Editing an antibody Fv against a MafI family immunity protein

The target was a MafI family immunity protein from Spirosomataceae, possibly one domain of it: MLQMIMNSLDTDIFDLIFKCSSLGLPEKDSNDARSYLENNERGLAFDTLLTQIYEYDILIDGDIYRQIEAIARELSINAEDYAFITKLIRPNTY

The starting design was an Fv with heavy (HC) and light (LC) chains: VH: QVQLVESGGGLVKPGGSLRLSCAASGFTFSNSWMSWVRQAPGKGLEWVGRIKNKANGYTTDYAAPVKGRFTFSRDDSKNTLYLQMSSLKTEDTALYYCTTAELDEDEPRGYTTYWGQGTLVTVSS VL: DIQMTQSPSSLSASVGDRVTITCRASQSILDLLNWYQQKPGKAPKFLIYAASNLAGGVPSRFRGSGSGTDFTLTISSLQPEDFATYYCQQVFFLPLTFGQGTKVEIK

Structure prediction before any mutation:
């Protein structure tokens, strides 16, 4: 396996995938997102990840949402294209 | 009926250590995230931090003023939350509350919070 | 950190008055804001979650509103048992932060 040259954006997306997996995203979907990222498909990895956490109703907190916003800015993705994710945000108390 | 009862508060000198306990009943403690909130005499509420449940790896988050000096732990077999305090400072003087949240099964965004009555920690020369 | 600023710091009012307390967040917290009531010598009581939803057993004279950065707690007809200090709390980002409190005194 060729070693991927990681930049800060790739690291951020891998970290987000890890956090979503820890919140209950199925391993198949996590592996699919990682595979896209390993093949230099950052936009597809990110879009797939967001679609899958929505499909599986993976609840997130404000700190994860801030990561999503930061990655979206780096990818030049409009807020309206991921606004659906705000339905997953829950209080950081439980 | 949910109950949270804190204990272990007292008078301690700066630089000292103290261990607080919170005895819980009336809910499934092992599934709950537990938090500490403190209130200095005559002042407002300040979040101290939280400890997650076993399913979330018992991970902890601390407020900046206490990070590195306070350690949360829990014993699910005893339904007890602990706060180990070390390197205490006068600004740690406060009533310490144990708190938790319980999700409303019938309301997607609904929950309630439960609080103990607090245990007083006084840090003074 | 998200700073929560309450206004006013204290007020005096008569039984039957309409009381309004505001809470402002230093950045958007969506609607992830709690309100608490605390009487002297007692633990805080949970009043409102998600900015506008009454917790169980809370009288209907209490009302919460707002989203984003600006929030309001209103007591439509102040009762003697409403003498207390009121706190808002954001629950969007760690650390979870409270407003400094608003003391409501009954004349």
């Amino acid at each position: 396996m060729l070693q991927m040259i990681m930049n800060s954006l790739d690291t951020d997306i891998f970290d987000l995938i890890f956090k979503c997996s820890s919140l209950g995203l199925p391993e198949k979907d996590s592996n699919d997102a990682r595979s896209y990222l390993e093949n230099n498909e950052r936009g597809l990895a990110f879009d797939t990840l967001l679609t899958q956490i929505y499909e599986y109703d993976i609840l997130i907190d404000g700190d994860i949402y801030r990561q999503i916003e930061a990655i979206a800015r780096e990818l030049s993705i409009n807020a309206e294209d991921y606004a659906f994710i705000t339905k997953l945000i829950r209080p950081n108390t439980y | 009926q949910v109950q949270l009862v804190e204990s272990g508060g007292g008078l301690v000198k700066p630089g000292g250590s103290l261990r607080l306990s919170c005895a819980a009943s009336g809910f499934t403690f092992s599934n709950s995230w537990m938090s500490w909130v403190r209130q200095a005499p005559g002042k407002g509420l300040e979040w101290v931090g939280r400890i997650k449940n076993k399913a979330n790896g018992y991970t902890t988050d601390y407020a900046a003023p206490v990070k590195g000096r306070f350690t949360f732990s829990r014993d699910d077999s005893k339904n007890t939350l602990y706060l180990q305090m070390s390197s205490l400072k006068t600004e740690d003087t406060a009533l310490y509350y144990c708190t938790t949240a319980e999700l409303d099964e019938d309301e997607p965004r609904g929950y309630t919070t439960y609080w103990g009555q607090g245990t007083l920690v006084t840090v003074s020369s | 950190d998200i700073q929560m600023t309450q206004s006013p710091s204290s007020l005096s009012a008569s039984v039957g008055d309409r009381v309004t307390i505001t809470c402002r967040a230093s950045q958007s917290i969506l609607d992830l804001l709690n309100w608490y009531q605390q009487k002297p010598g007692k633990a805080p009581k949970f009043l409102i979650y998600a900015a506008s939803n009454l917790a169980g057993g809370v009288p209907s004279r209490f009302r919460g509103s707002g989203s984003g950065t600006d929030f309001t707690l209103t007591i439509s007809s102040l009762q003697p048992e409403d003498f207390a200090t009121y706190y808002c709390q954001q629950v969007f980002f760690l650390p979870l932060t409270f407003g400094q409190g608003t003391k409501v005194e009954i004349k």

Every structure and binding effect described here was a computational prediction, not a measurement. Numbering is sequential along each chain.

The Fv sat over the target's tail, Ile89 to Tyr94, and a helical patch containing Gly62, Asp63 and Arg66. LC residues 91 to 94, in CDR-L3, bridged these regions through packing and backbone hydrogen bonds. HC Arg50 hydrogen-bonded to target Asn92, while HC Trp33 lay against target Tyr94.

If LC p.Phe92Trp + LC p.Leu94Arg were made, binding would probably be compromised. In CDR-L3, Trp92 reached target Tyr65 but lacked the phenylalanine's backbone hydrogen bonds to target Gly62 and Asn92. Arg94 formed a salt bridge with target Asp63, giving up a backbone bond there and packing on Asn92. The new contacts apparently did not repay those losses, and the starting design remained the running best.

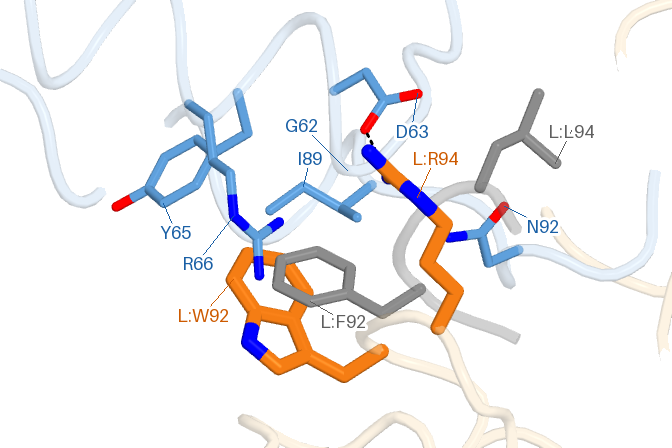
LC p.Phe92Trp + LC p.Leu94Arg near target Gly62, Asp63, Tyr65 and Asn92, with old side chains gray, new ones orange and target residues blue. The close-ups each come from a single predicted structure, whose polar contacts are dashed; the text counts only contacts that most of the models share.

With LC p.Gln27Lys + LC p.Val91Thr, predicted affinity stayed about where it was. Lys27, in CDR-L1, lost the hydrogen bond to target Arg66, and LC Leu96 slipped off target Asn92. Thr91, shaped much like valine, still met target Pro91 and Thr93 and kept the backbone bond to Asn92. Neither edit was retained.

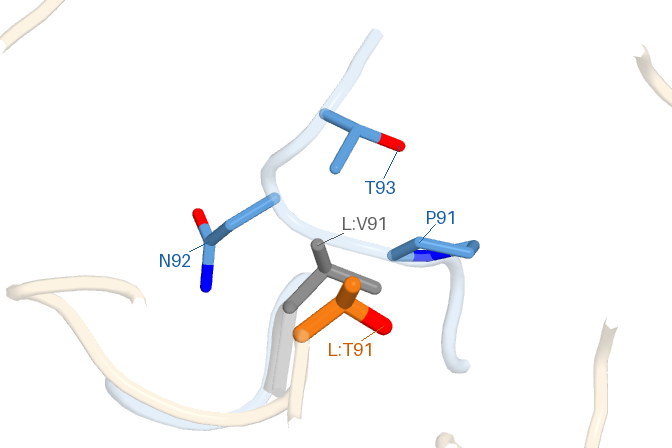
LC p.Val91Thr beside target Pro91, Asn92 and Thr93.

For LC p.Leu32Phe + LC p.Phe93Tyr, the affinity prediction came back up. In CDR-L1, Leu32 had touched only target Pro91, whereas the broader phenylalanine ring also covered Ile89 and Arg90. Tyr93 kept the existing contacts with target Gly62, Asp63 and Arg66. Wider coverage of the tail was the likelier cause, though untested alone. This variant became the running best.

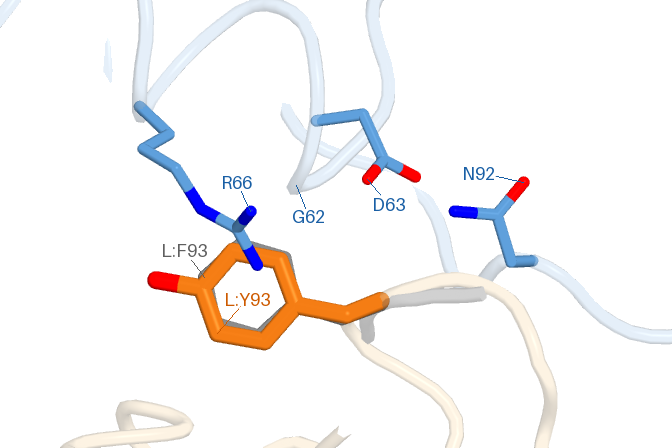
LC p.Phe93Tyr beside target Gly62, Asp63 and Arg66.

Binding was modelled for HC p.Thr100Leu + LC p.Tyr93Ile + LC p.Leu96Ala, which helped. HC residue 100, in CDR-H3, lost its faint touch on target Tyr94. LC Ile93 kept target Gly62 and Asp63 but left Arg66, which instead met LC Phe92 and the LC Ser28 backbone. LC Ala96 rested on target Thr93 rather than Asn92. Smaller CDR-L3 side chains may have let the loop settle differently. All three edits were carried forward.

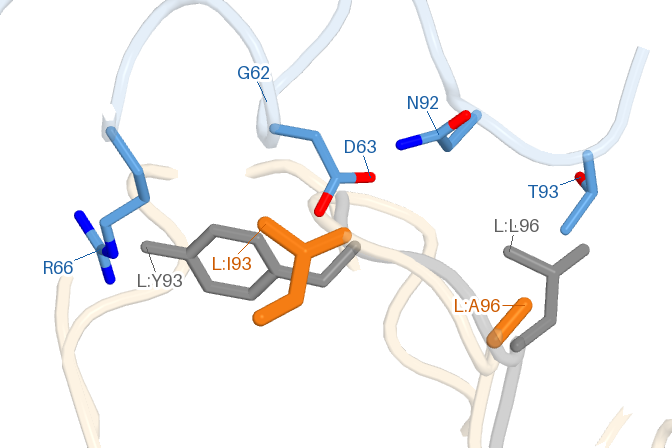
LC p.Tyr93Ile + LC p.Leu96Ala near target Gly62, Asp63, Asn92 and Thr93.

HC p.Leu100Thr + LC p.Ile93Val, compared with the running best, produced tighter predicted binding. HC residue 100 had no stable contact either way. The shorter LC Val93 still lay against target Gly62 and Asp63 and added a backbone hydrogen bond to Asn92, suggesting that a compact branched side chain suited this spot. Both edits were kept.

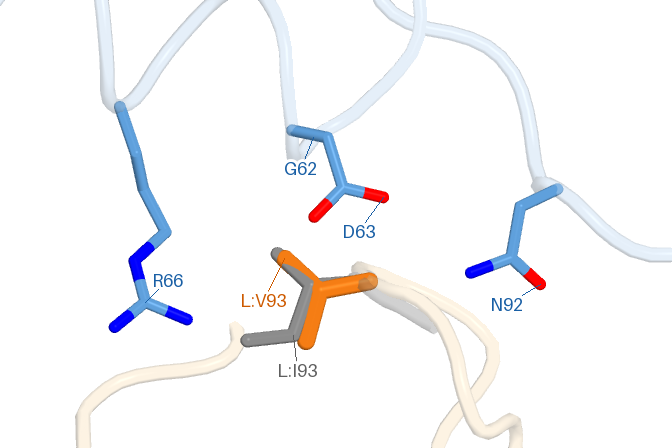
LC p.Ile93Val beside target Gly62, Asp63 and Asn92.

Once HC p.Ser32Ala + HC p.Gly110Ala were introduced, the modelled interaction persisted essentially unaltered. Neither position, in CDR-H1 and CDR-H3 respectively, engaged the target steadily before or after. HC Arg109 came near the like-charged target Arg90 without evident cost. The running best stood.

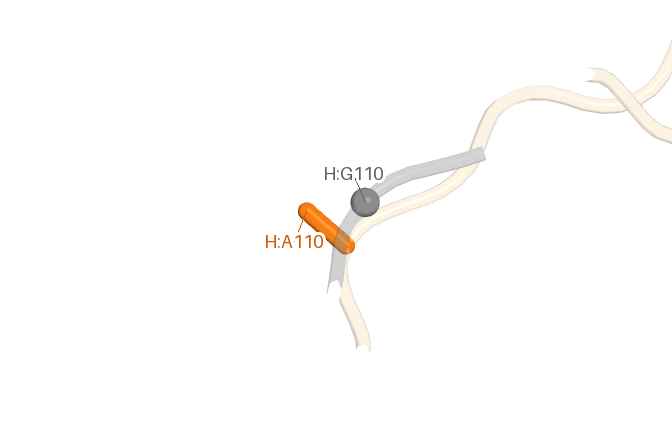
HC p.Gly110Ala, with no target residue close enough to draw.

If LC p.Gln27Met + LC p.Leu30Glu were made, binding would be expected to suffer. Met27 only grazed target Arg66, where glutamine had hydrogen-bonded. CDR-L1 Leu30 had brushed target Ile89, and glutamate there put negative charge near target Glu69. Because the Arg66 bond had been lost harmlessly in the Lys27 variant, repulsion seemed the better explanation. The pair was dropped.

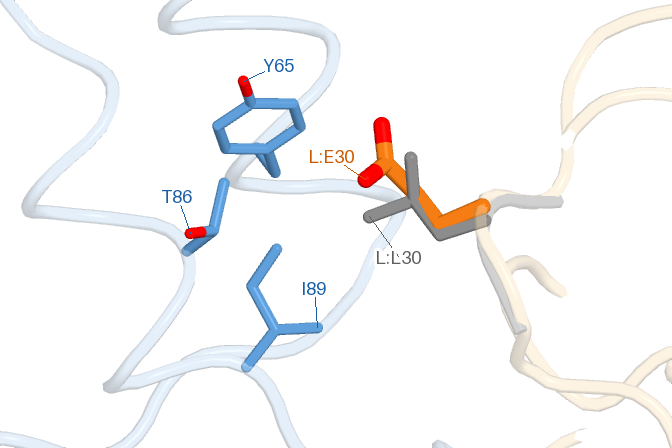
LC p.Leu30Glu near target Tyr65, Thr86 and Ile89.

With HC p.Ser32Ala + LC p.Ala96Leu, predicted affinity rose. LC Ala96 had by now only skimmed target Asn92 and Thr93, and the restored leucine packed against Asn92. HC Arg50 gained a hydrogen bond to Asn92 and HC Arg109 settled on target Arg90, although LC Val93 lost its backbone bond to Asn92. HC Ala32 again made no steady contact, which pointed to the leucine without proving it. This became the running best.

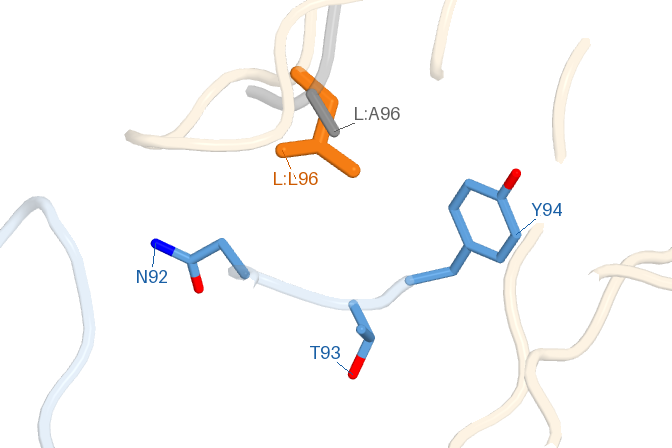
LC p.Ala96Leu beside target Asn92, Thr93 and Tyr94.

For HC p.Ala101Val + HC p.Thr113Ser, the computed affinity read roughly flat. Both CDR-H3 positions had lined target Tyr94. The larger Val101 also reached Thr93, while the smaller Ser113 lost contact, so gain and loss may have cancelled. Neither edit was kept.

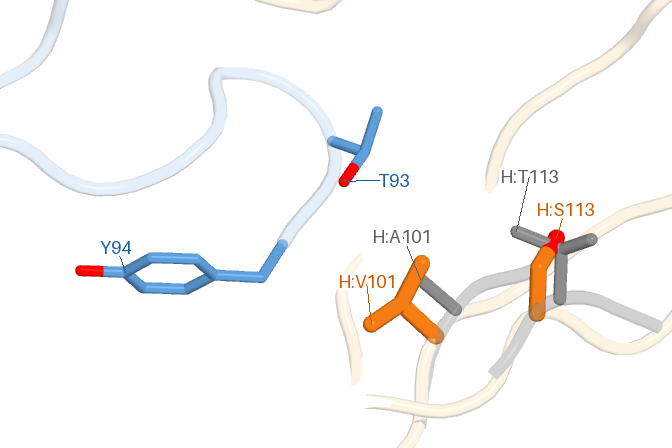
HC p.Ala101Val + HC p.Thr113Ser beside target Thr93 and Tyr94.

Binding was modelled for HC p.Ser35Asp + HC p.Arg50Gly + LC p.Phe92Trp, which hurt it severely. HC Ser35 (CDR-H1) had hydrogen-bonded to the target Tyr94 backbone, HC Arg50 (CDR-H2) to Asn92, and LC Phe92 had spanned Gly62 and Ile89. No reliable pose emerged, so the new contacts were unknown and no single edit could be blamed. The variant was discarded.

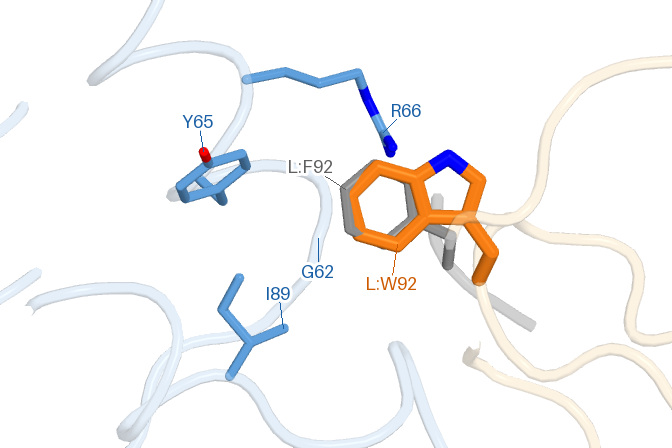
LC p.Phe92Trp with target Gly62, Tyr65, Arg66 and Ile89.

HC p.Leu103Ile + LC p.Ser28Gly, set against the running best, produced about equivalent predicted binding. HC Ile103, in CDR-H3, reached target Tyr94 where leucine had no lasting contact. LC Gly28, in CDR-L1, turned a light touch on target Arg66 into a backbone hydrogen bond. The contacts did not explain the lack of benefit, and the running best was unchanged.

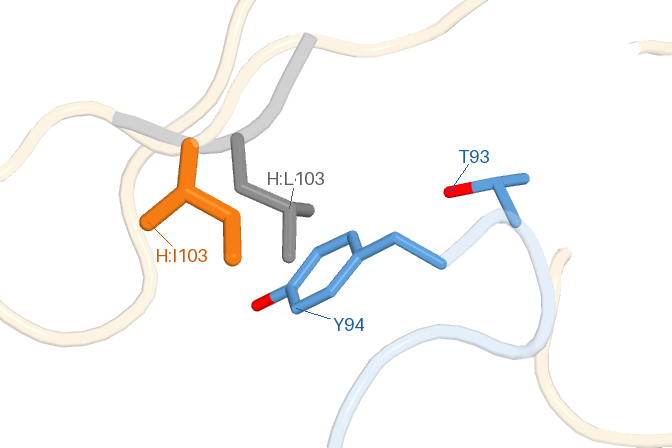
HC p.Leu103Ile near target Thr93 and Tyr94.

Once HC p.Ser35Leu + HC p.Arg50Tyr were introduced, the modelled interaction weakened sharply. The hydrogen bonds to target Tyr94 and Asn92 disappeared, along with both positions' packing on Tyr94. Leu35 merely brushed target Thr93, Tyr50 scarcely reached Asn92, and HC Arg109 left target Arg90. Hydrophobic bulk apparently could not replace well-placed polar groups. The pair was rejected.

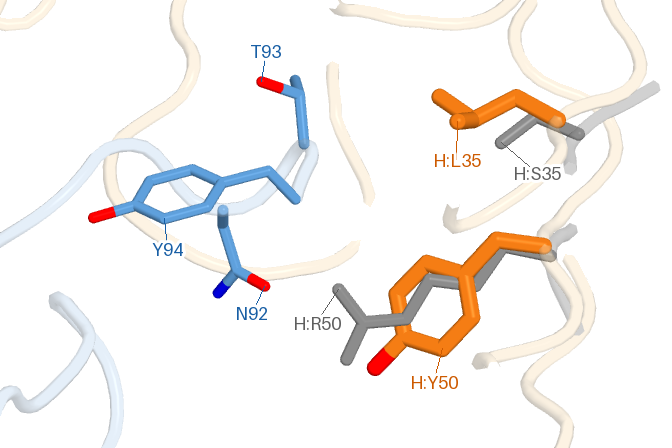
HC p.Ser35Leu + HC p.Arg50Tyr beside target Asn92, Thr93 and Tyr94.

If HC p.Thr100Ile + LC p.Phe92Asp were made, binding would probably be badly compromised. No trustworthy pose was obtained. HC Thr100 had hardly touched target Tyr94, whereas LC Phe92 had covered target Gly62 and Ile89. Putting a short, charged side chain on that nonpolar surface was therefore the main suspect. Neither edit went forward.

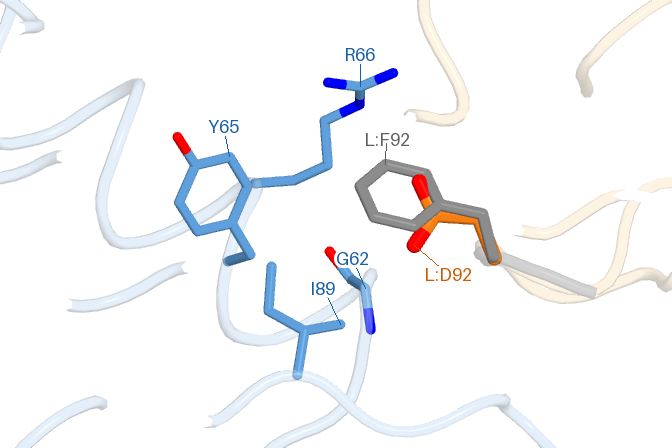
LC p.Phe92Asp, laid onto the earlier design's pose, with target Gly62, Tyr65, Arg66 and Ile89.

With HC p.Met34Thr + LC p.Phe32Glu, predicted affinity fell steeply. HC residue 34, in CDR-H1, lost a marginal contact with target Tyr94. LC Glu32 kept only target Pro91, releasing Ile89 and Arg90, and HC Arg109 also left Arg90. The neighbouring arginine seemed to want a ring against it more than an opposite charge, though the HC edit may have contributed. The running best stood.

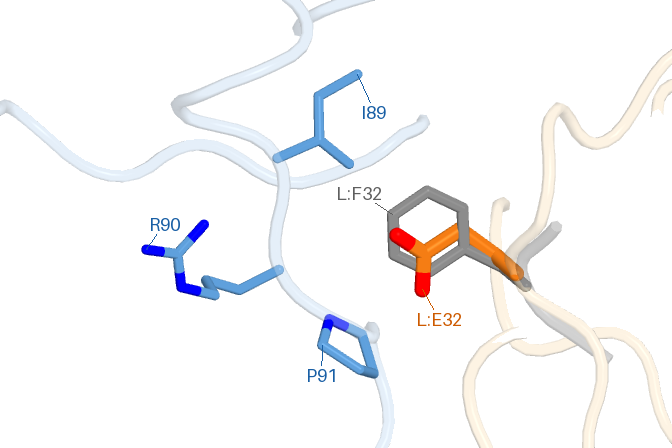
LC p.Phe32Glu beside target Ile89, Arg90 and Pro91.

For HC p.Thr100Leu + HC p.Leu103Ile, the affinity prediction came back about level. Leu100 gave up threonine's slight contact with target Tyr94, while Ile103 again picked one up. Both CDR-H3 positions appeared tolerant of these swaps, and neither edit was adopted.

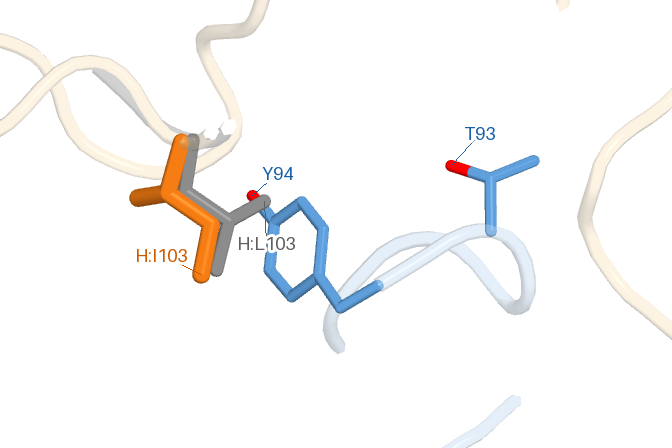
HC p.Leu103Ile alongside target Thr93 and Tyr94.

Binding was modelled for LC p.Phe32Tyr + LC p.Val93Ser, which hurt it. Tyr32 preserved the ring's contacts and added a hydrogen bond to the target Ile89 backbone. Ser93, however, only grazed target Asp63 and Asn92, where valine had nestled against Gly62, Asp63 and Arg66. HC Arg109 also lost target Arg90. Lost packing plausibly outweighed the new bond, and the pair was set aside.

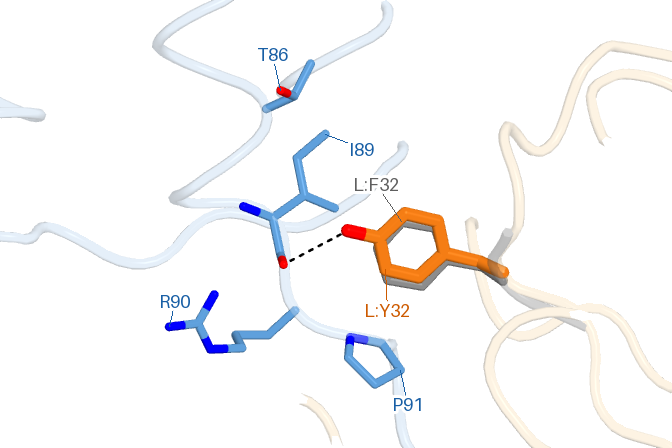
LC p.Phe32Tyr beside target Ile89, Arg90 and Pro91.

The best design overall carried HC p.Ser32Ala + LC p.Leu32Phe + LC p.Phe93Val. It had a confidently modelled interface and was predicted to bind far better than the start: VH: QVQLVESGGGLVKPGGSLRLSCAASGFTFSNAWMSWVRQAPGKGLEWVGRIKNKANGYTTDYAAPVKGRFTFSRDDSKNTLYLQMSSLKTEDTALYYCTTAELDEDEPRGYTTYWGQGTLVTVSS VL: DIQMTQSPSSLSASVGDRVTITCRASQSILDFLNWYQQKPGKAPKFLIYAASNLAGGVPSRFRGSGSGTDFTLTISSLQPEDFATYYCQQVFVLPLTFGQGTKVEIK

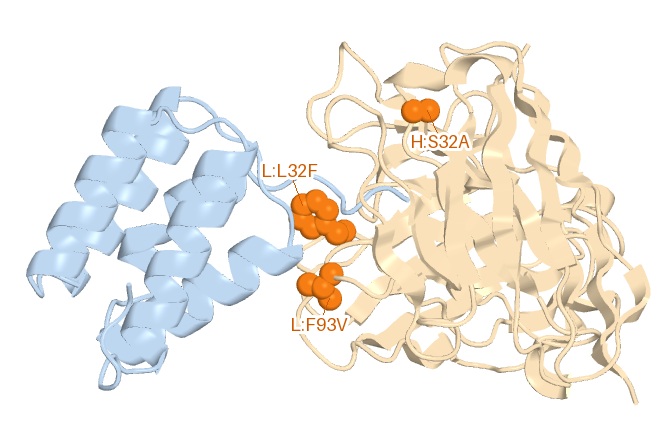
The whole final complex, with the target pale blue, the binder pale orange and side chains that differ from the start as orange spheres.

The predictions favored a binder that enclosed the target's tail while holding the adjacent helix. They favored phenylalanine at LC 32 across target Ile89, Arg90 and Pro91, phenylalanine at LC 92 between Gly62 and Ile89, and a compact hydrophobic valine at LC 93 against Gly62, Asp63 and Arg66. Target Asn92 was best served by CDR-L3 backbone hydrogen bonds, leucines at LC 94 and 96, and a hydrogen bond from HC Arg50. Target Tyr94 sat among HC Trp33 and small CDR-H3 side chains, with hydrogen bonds from HC Ser35 and framework LC Tyr36.

Although edits were always tested in combination, the predictions argued against acidic residues at LC 30, 32 and 92, tryptophan at LC 92, serine at LC 93, and replacing HC Ser35 and Arg50 together. Extra hydrogen bonds or salt bridges brought no predicted gain in variants that gave up packing in the centre of the interface.